# Nanobody design against a Thiospirochaeta perfilievii Hpt domain-containing protein

Target sequence: MEIMNISAFLEEMDNDYDDVNMIVTEFSESIKIQLQNMLEQLGRGDFTTLSREAHSIKGGARNVMAPRLESAAENLEFAAKDFNQNNIKKSLNNLSEEFLVFNKFITENLYINH

Starting nanobody, numbered sequentially along the chain: QVQLQESGGGSVQAGGSLRLSCVASGSILRKFEMDWYRQAPGKQRELVAGIDKDGSTAYGDFVKGRFTISRDNAKNTVYLQMDSLKPEDTAVYYCAAGLRFRPDYGFRYWGHGTQVTVSS

The predicted pose of the binder on its target:
Amino acid sequence: MEIMNISAFLEEMDNDYDDVNMIVTEFSESIKIQLQNMLEQLGRGDFTTLSREAHSIKGGARNVMAPRLESAAENLEFAAKDFNQNNIKKSLNNLSEEFLVFNKFITENLYINH
Amino acid sequence: QVQLQESGGGSVQAGGSLRLSCVASGSILRKFEMDWYRQAPGKQRELVAGIDKDGSTAYGDFVKGRFTISRDNAKNTVYLQMDSLKPEDTAVYYCAAGLRFRPDYGFRYWGHGTQVTVSS
Repeated sequence: MEIMNISAFLEEMDNDYDDVNMIVTEFSESIKIQLQNMLEQLGRGDFTTLSREAHSIKGGARNVMAPRLESAAENLEFAAKDFNQNNIKKSLNNLSEEFLVFNKFITENLYINH
Repeated sequence: QVQLQESGGGSVQAGGSLRLSCVASGSILRKFEMDWYRQAPGKQRELVAGIDKDGSTAYGDFVKGRFTISRDNAKNTVYLQMDSLKPEDTAVYYCAAGLRFRPDYGFRYWGHGTQVTVSS
């Protein structure tokens, strides 16, 4: 699975780099906040709210054509729906790692080169 | 950034009509799929209507032909014409914008909502 299909997303956005940068930046900032929220939700056992946060990240990742992030968020959503605390911890750690990979990728291949 | 402002809500008698508007500000709207959602007290938010960038529409099952969504890309505005209103249509109505038409609550830009109240 690729980190992000930038070419396909740009084409969908009529090759408008300003719009793509705006959307991807806002999506990335939303994930930062949602990861912090999910750590708190995990700590208090609010797995229903945690699942909704993961669902939101999954949808955003699909929209920007980021299949690795989408898969990581889907796994977390499923773990939260199963109320399996150990799997939630593993999946949240994996999503956090995939988010760092995504951020590095967009910095190197989208922001810096424009 | 995309910002959405709803208007046109208010109180009407059952059988009446309202027209909701959603004006987008910020970068661009013609590339986004636009939706109307509603949420009544104690209920989950539900899709009312959606329109994609090519003009294809979809409606929630409860609409049953009573509502019509449309968009005017030149004015960055989406409309919801609501006819034959029923008391069960009472809710806060939200405009939403996303890159893909989806009934789920994935990442989207959201408006602040406008109240619609239908009296029997």

All structures and outcomes here are computed, so any change in binding is a prediction rather than a measurement.

## The CDR3 and CDR1 loops

The first variant, Y105D, trades an aromatic ring in the binder's CDR3 for a short acid. The starting design has no reliable placement on the target, so the old residues have no known partners. The replacement is predicted to be tolerated, with essentially no change. The placement stays uncertain, and the starting design is kept.

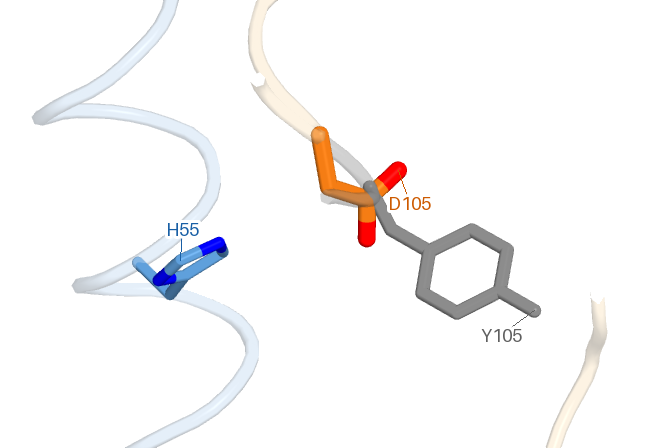
Y105D near target H55, with the old side chain in gray, the new one in orange and target residues in blue. Each close-up shows one of several predicted models, with close polar atoms joined by dashes; the text counts only contacts that most of the models share.

S27I/R102D/Y105S/G106Y makes CDR1 greasier, reverses a CDR3 charge and moves a tyrosine one place along. This variant is inferior by the score, and without a dependable pose the cause is unclear.

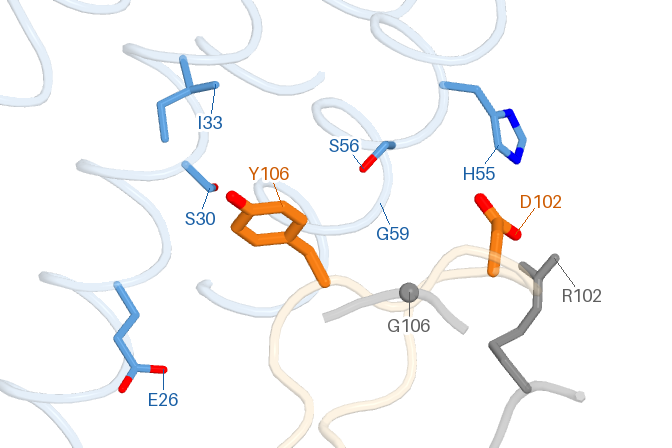
G106Y and R102D in superimposed designs, near target E26, S30, H55 and S56.

G106A/F107N/Y109F adds a methyl group, swaps a ring for an amide and removes a hydroxyl, all in CDR3. It is predicted to diminish binding. Again, no contacts can be assigned.

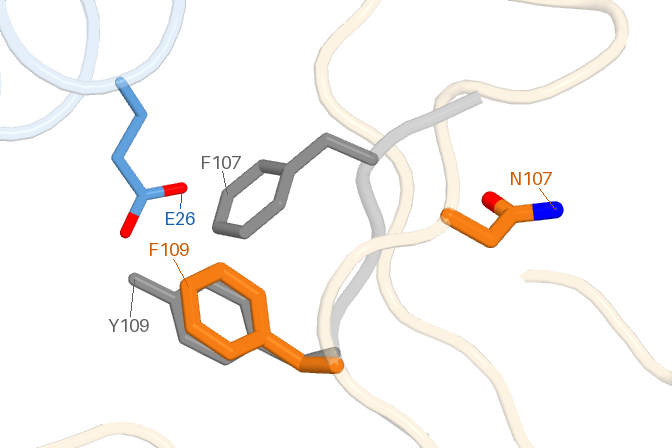
F107N and Y109F in superimposed designs, near target E26.

K31R/D104E/Y105M/Y109F preserves the charges at CDR1 position 31 and CDR3 position 104, and puts nonpolar residues in place of two CDR3 tyrosines. Predicted binding is about unchanged. The pose remains unresolved, and the variant is not adopted.

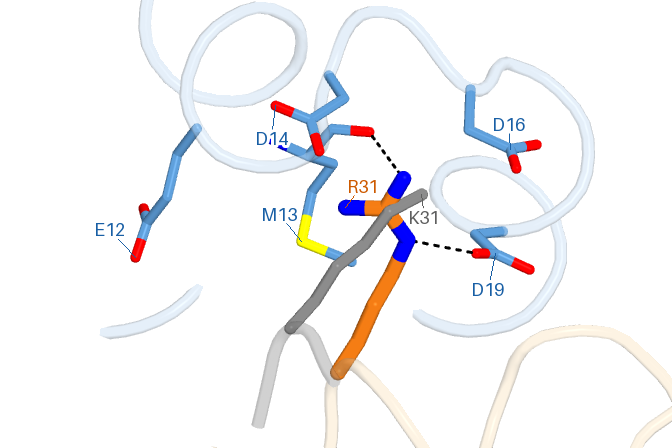
K31R beside target E12, M13, D14, D16 and D19.

R100F/Y105L/G106Y/F107G removes a positive charge from CDR3 and redistributes its rings. The combination is predicted to be damaging, with no trustworthy contacts to show why.

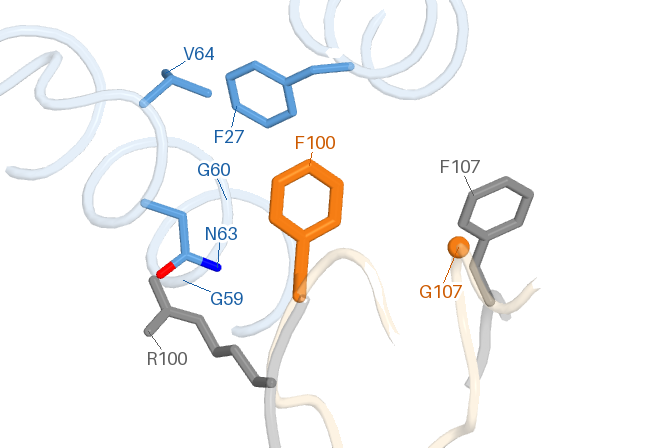
R100F and F107G in superimposed designs, near target F27, G59, N63 and V64.

K31H/F32M/Y109H replaces a lysine and a phenylalanine in CDR1 and a tyrosine in CDR3. By the score it is inferior, and it too lacks a settled position on the target.

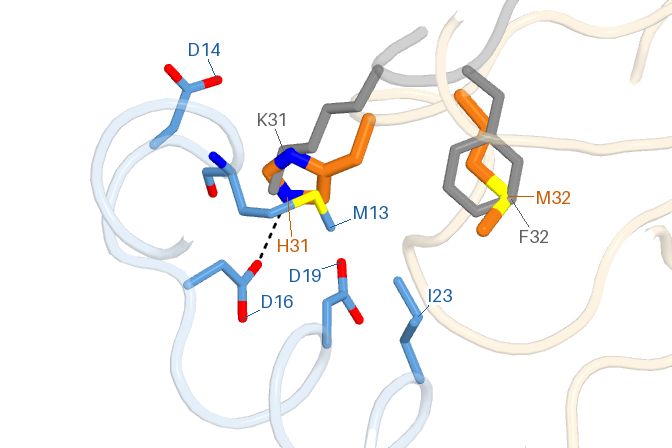
K31H and F32M near target M13, D14, D16, D19 and I23.

I28L/D104L/Y109M reshapes a hydrophobic CDR1 side chain and removes an acid and a ring from CDR3. The set is predicted to diminish binding, for reasons the uncertain pose cannot reveal. The starting design remains the best design so far.

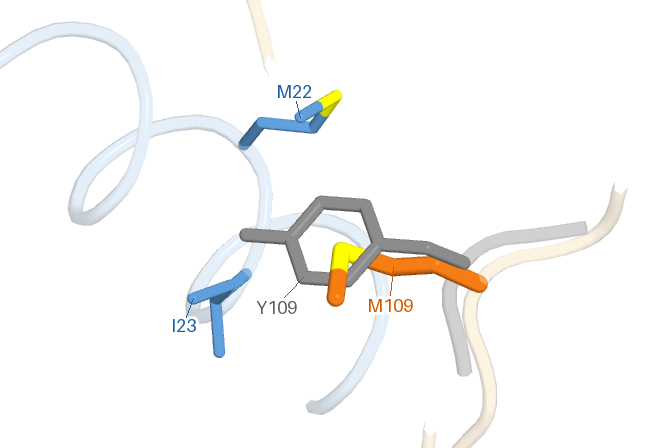
Y109M in superimposed designs, near target M22 and I23.

## Across the three CDRs

F32L/D52T/R102N/Y105F shrinks a CDR1 side chain, neutralizes one charge each in CDR2 and CDR3, and removes the hydroxyl at position 105. None of the old residues has an established partner. The variant is predicted to boost binding and becomes the best design so far. A pose now emerges, in which binder F105 grazes target R52 and S56 while the other three new residues make no lasting contact. They may influence loop shape, but no single replacement can be credited.

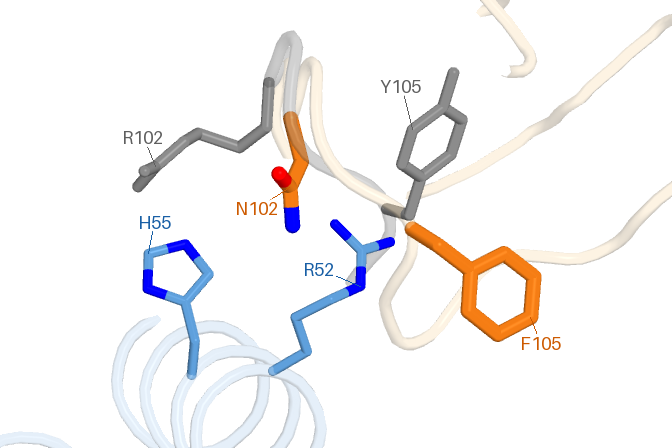
Y105F and R102N in superimposed designs, near target R52 and H55.

E33A/M34V shortens two CDR1 residues, neither in steady contact with the target. The pair is predicted to be tolerated but brings no gain, so it is set aside. The new side chains do not engage the target either.

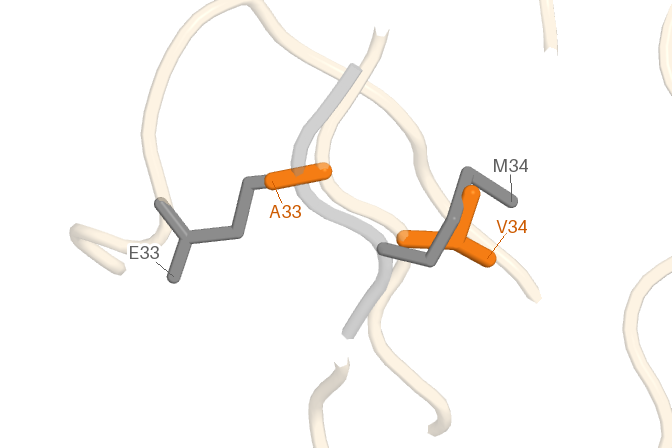
E33A and M34V, with no target residue close enough to draw.

I28Y/L32M/R100G/D104N alters CDR1 and CDR3. Binder I28 rests against target D19, M22 and I23, and R100 packs against and hydrogen-bonds to target N63. Binder D104 only brushes target R52 and H55, and L32 has no regular partner. This variant is far inferior by the score, and the pose becomes unreliable. Deleting the R100 side chain or crowding position 28 could be responsible.

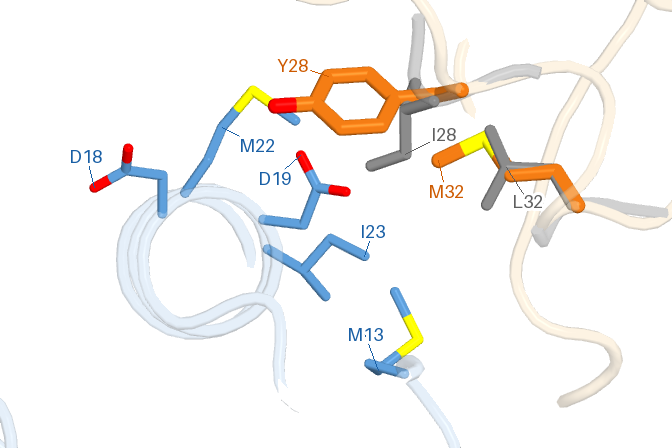
I28Y and L32M in superimposed designs, near target M13, D19, M22 and I23.

E33A/A58N/F101G changes one residue in each CDR, none of them consistently touching the target. It is predicted to be advantageous, and all three replacements are carried forward. The new residues also stay out of contact, but binder D104 gains a salt bridge to target R62, while I28 loses target M22. The benefit appears indirect, perhaps from a rearranged CDR3.

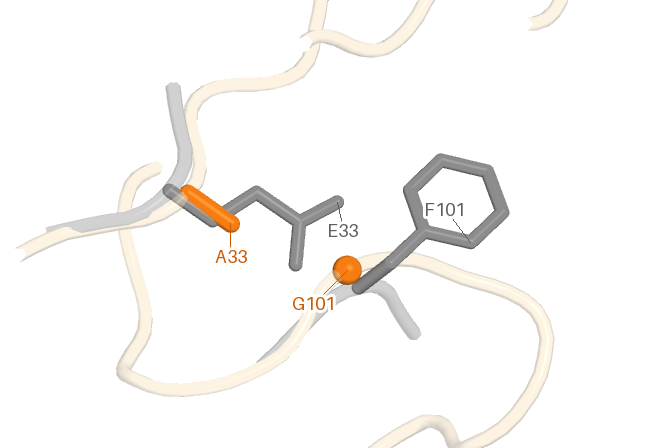
E33A and F101G, with no target residue close enough to draw.

## CDR3 and the end of CDR1

P103A/R108H removes a proline and an arginine from CDR3. P103 lightly touches target H55, and R108 has no stable contact. The pair is predicted to boost binding greatly and is kept. Neither new residue holds the target, but binder F105 now packs against target K58, G59 and R62, as the D104 salt bridge to R62 disappears. The loop plausibly resettles so that the ring can lie on the helix, where glycine leaves room and long side chains offer nonpolar stems.

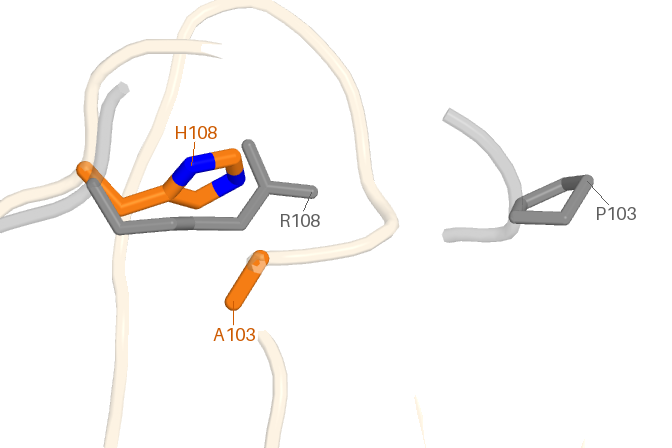
P103A and R108H in superimposed designs, with no target residue close enough to draw.

M34V returns alone, at a CDR1 position that still has no steady target contact. This time it is superior by the score and joins the best design so far. V34 stays off the target, but binder F107 takes over from I28 in packing against target I23. The branched valine may adjust how the loops sit. Its earlier neutral showing alongside E33A suggests that the effect depends on the surrounding sequence.

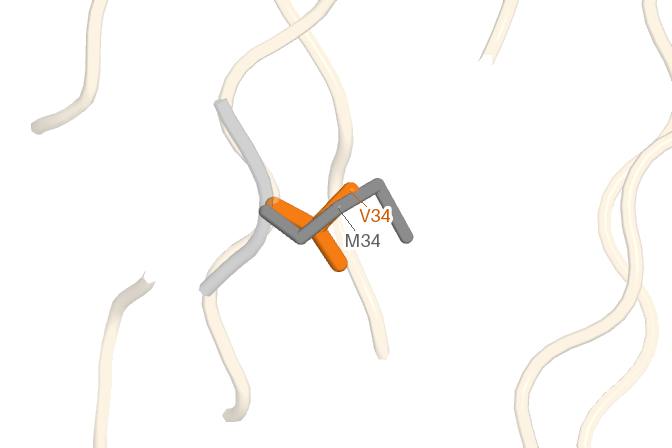
M34V, with no target residue close enough to draw.

## Contacts with the target's helices and acidic loop

I28H/F105W/G106D changes three contact residues. Binder I28 leans on target D19, F105 lies against target H55, K58, G59 and R62, and G106 makes a backbone-to-backbone hydrogen bond with target S56. The variant is predicted to be severely damaging and has no dependable pose. A larger ring beside a newly added acid may not fit so near the helix, though the three effects cannot be separated.

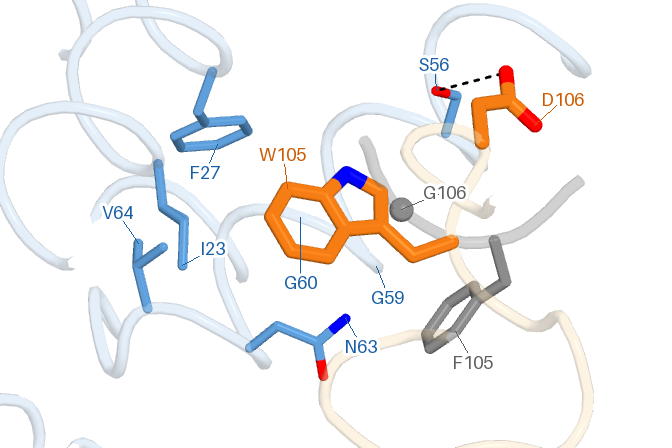
F105W and G106D near target F27, S56, G59, G60 and N63.

R30N/K31G removes two positive charges from CDR1. Binder R30 forms a salt bridge with target D14, while K31 bridges to target D16 and D19 and packs against M13 and D14. Binding is predicted to diminish sharply. N30 has no lasting partner, G31 only skims target M13, and binder F107 loses target I23. The likely cause is that this acidic patch is left without its complementary charges.

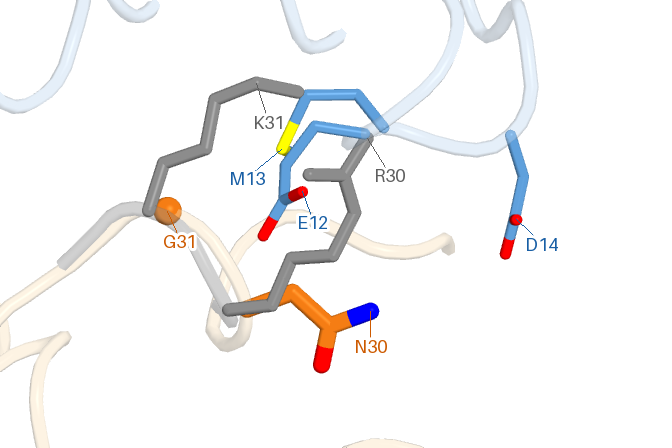
R30N and K31G in superimposed designs, near target E12, M13 and D14.

I28F/R100N enlarges the CDR1 residue resting on target D19 and replaces the CDR3 arginine, which forms a salt bridge with target E12 and packs against N63. The result is inferior by the score. F28 reaches target M22 and I23 as well as D19, and N100 hydrogen-bonds to N63, but the E12 bridge is gone and binder K31 loses target M13. The added packing apparently fails to offset those losses.

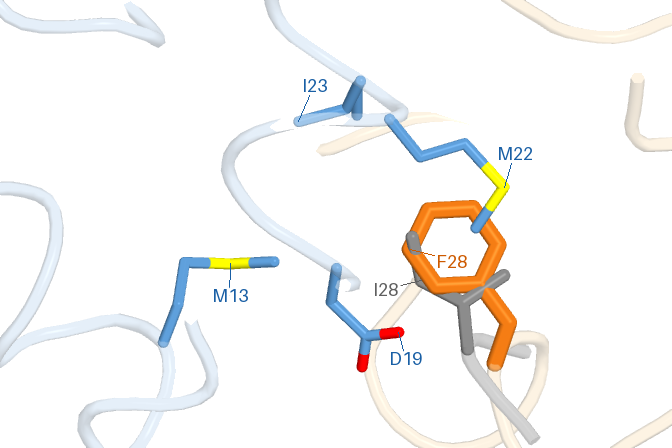
I28F beside target M13, D19, M22 and I23.

G106L adds a side chain to the CDR3 glycine whose backbone hydrogen-bonds to target S56. It is predicted to be highly damaging. The hydrogen bond is lost, and leucine makes only glancing contact with target S30, Q34 and S56. Binder I28 regains target I23, but binder Q1, L99 and F105 lose target E26, M13 and K58, respectively. Glycine probably permits a close backbone approach that a side chain obstructs, consistent with the poorer predictions for every variant carrying tyrosine, alanine or aspartate here.

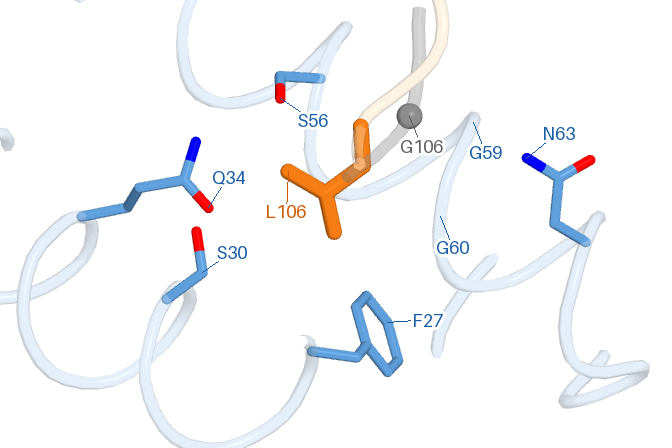
G106L among target F27, S30, Q34, S56, G59, G60 and N63.

## What the target wants from a binder

The best design overall carries F32L/E33A/M34V/D52T/A58N/F101G/R102N/P103A/Y105F/R108H. It is far superior to the start by the score and has a confidently predicted interface.

Final sequence: QVQLQESGGGSVQAGGSLRLSCVASGSILRKLAVDWYRQAPGKQRELVAGITKDGSTNYGDFVKGRFTISRDNAKNTVYLQMDSLKPEDTAVYYCAAGLRGNADFGFHYWGHGTQVTVSS

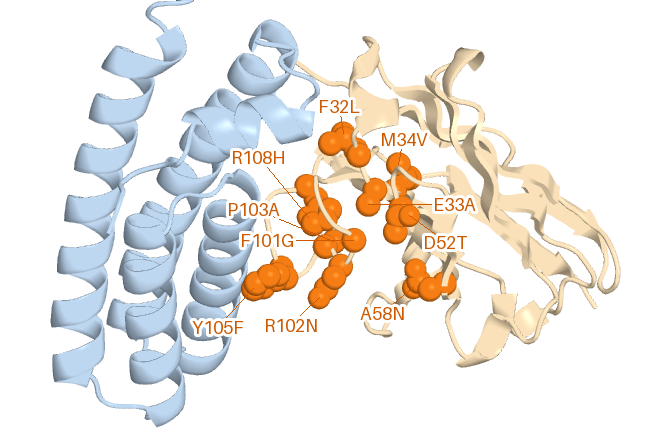
The final complex, with the target in pale blue, the binder in pale orange and side chains that differ from the start as orange spheres.

The predictions favor long, positive side chains facing the target's acids: binder R30 for D14, K31 for D16 and D19, and R100 for E12. Beside them, binder I28 packs against target D19.

The helices suit hydrophobic and aromatic partners. Binder L99 covers target F9, M13, I23 and N63, F105 lies along H55, K58, G59 and R62, and F107 meets I23, E26, F27 and S30. Binder Y109 packs against target I23 and E26 and hydrogen-bonds to E26, while framework Q1 and V2 touch target E26 and M22. These roles come mostly from the modelled structure, since none of these residues is replaced alone in a settled pose.

The clearest single preference is for glycine at binder position 106, with its backbone hydrogen bond to target S56. The predictions argue against adding bulk there or stripping the basic residues, and no variant with a ring at position 28 improves. They also favor attention to supporting residues: of the retained replacements, only F105 contacts the target steadily, and the others, where they help, probably do so by positioning the loops.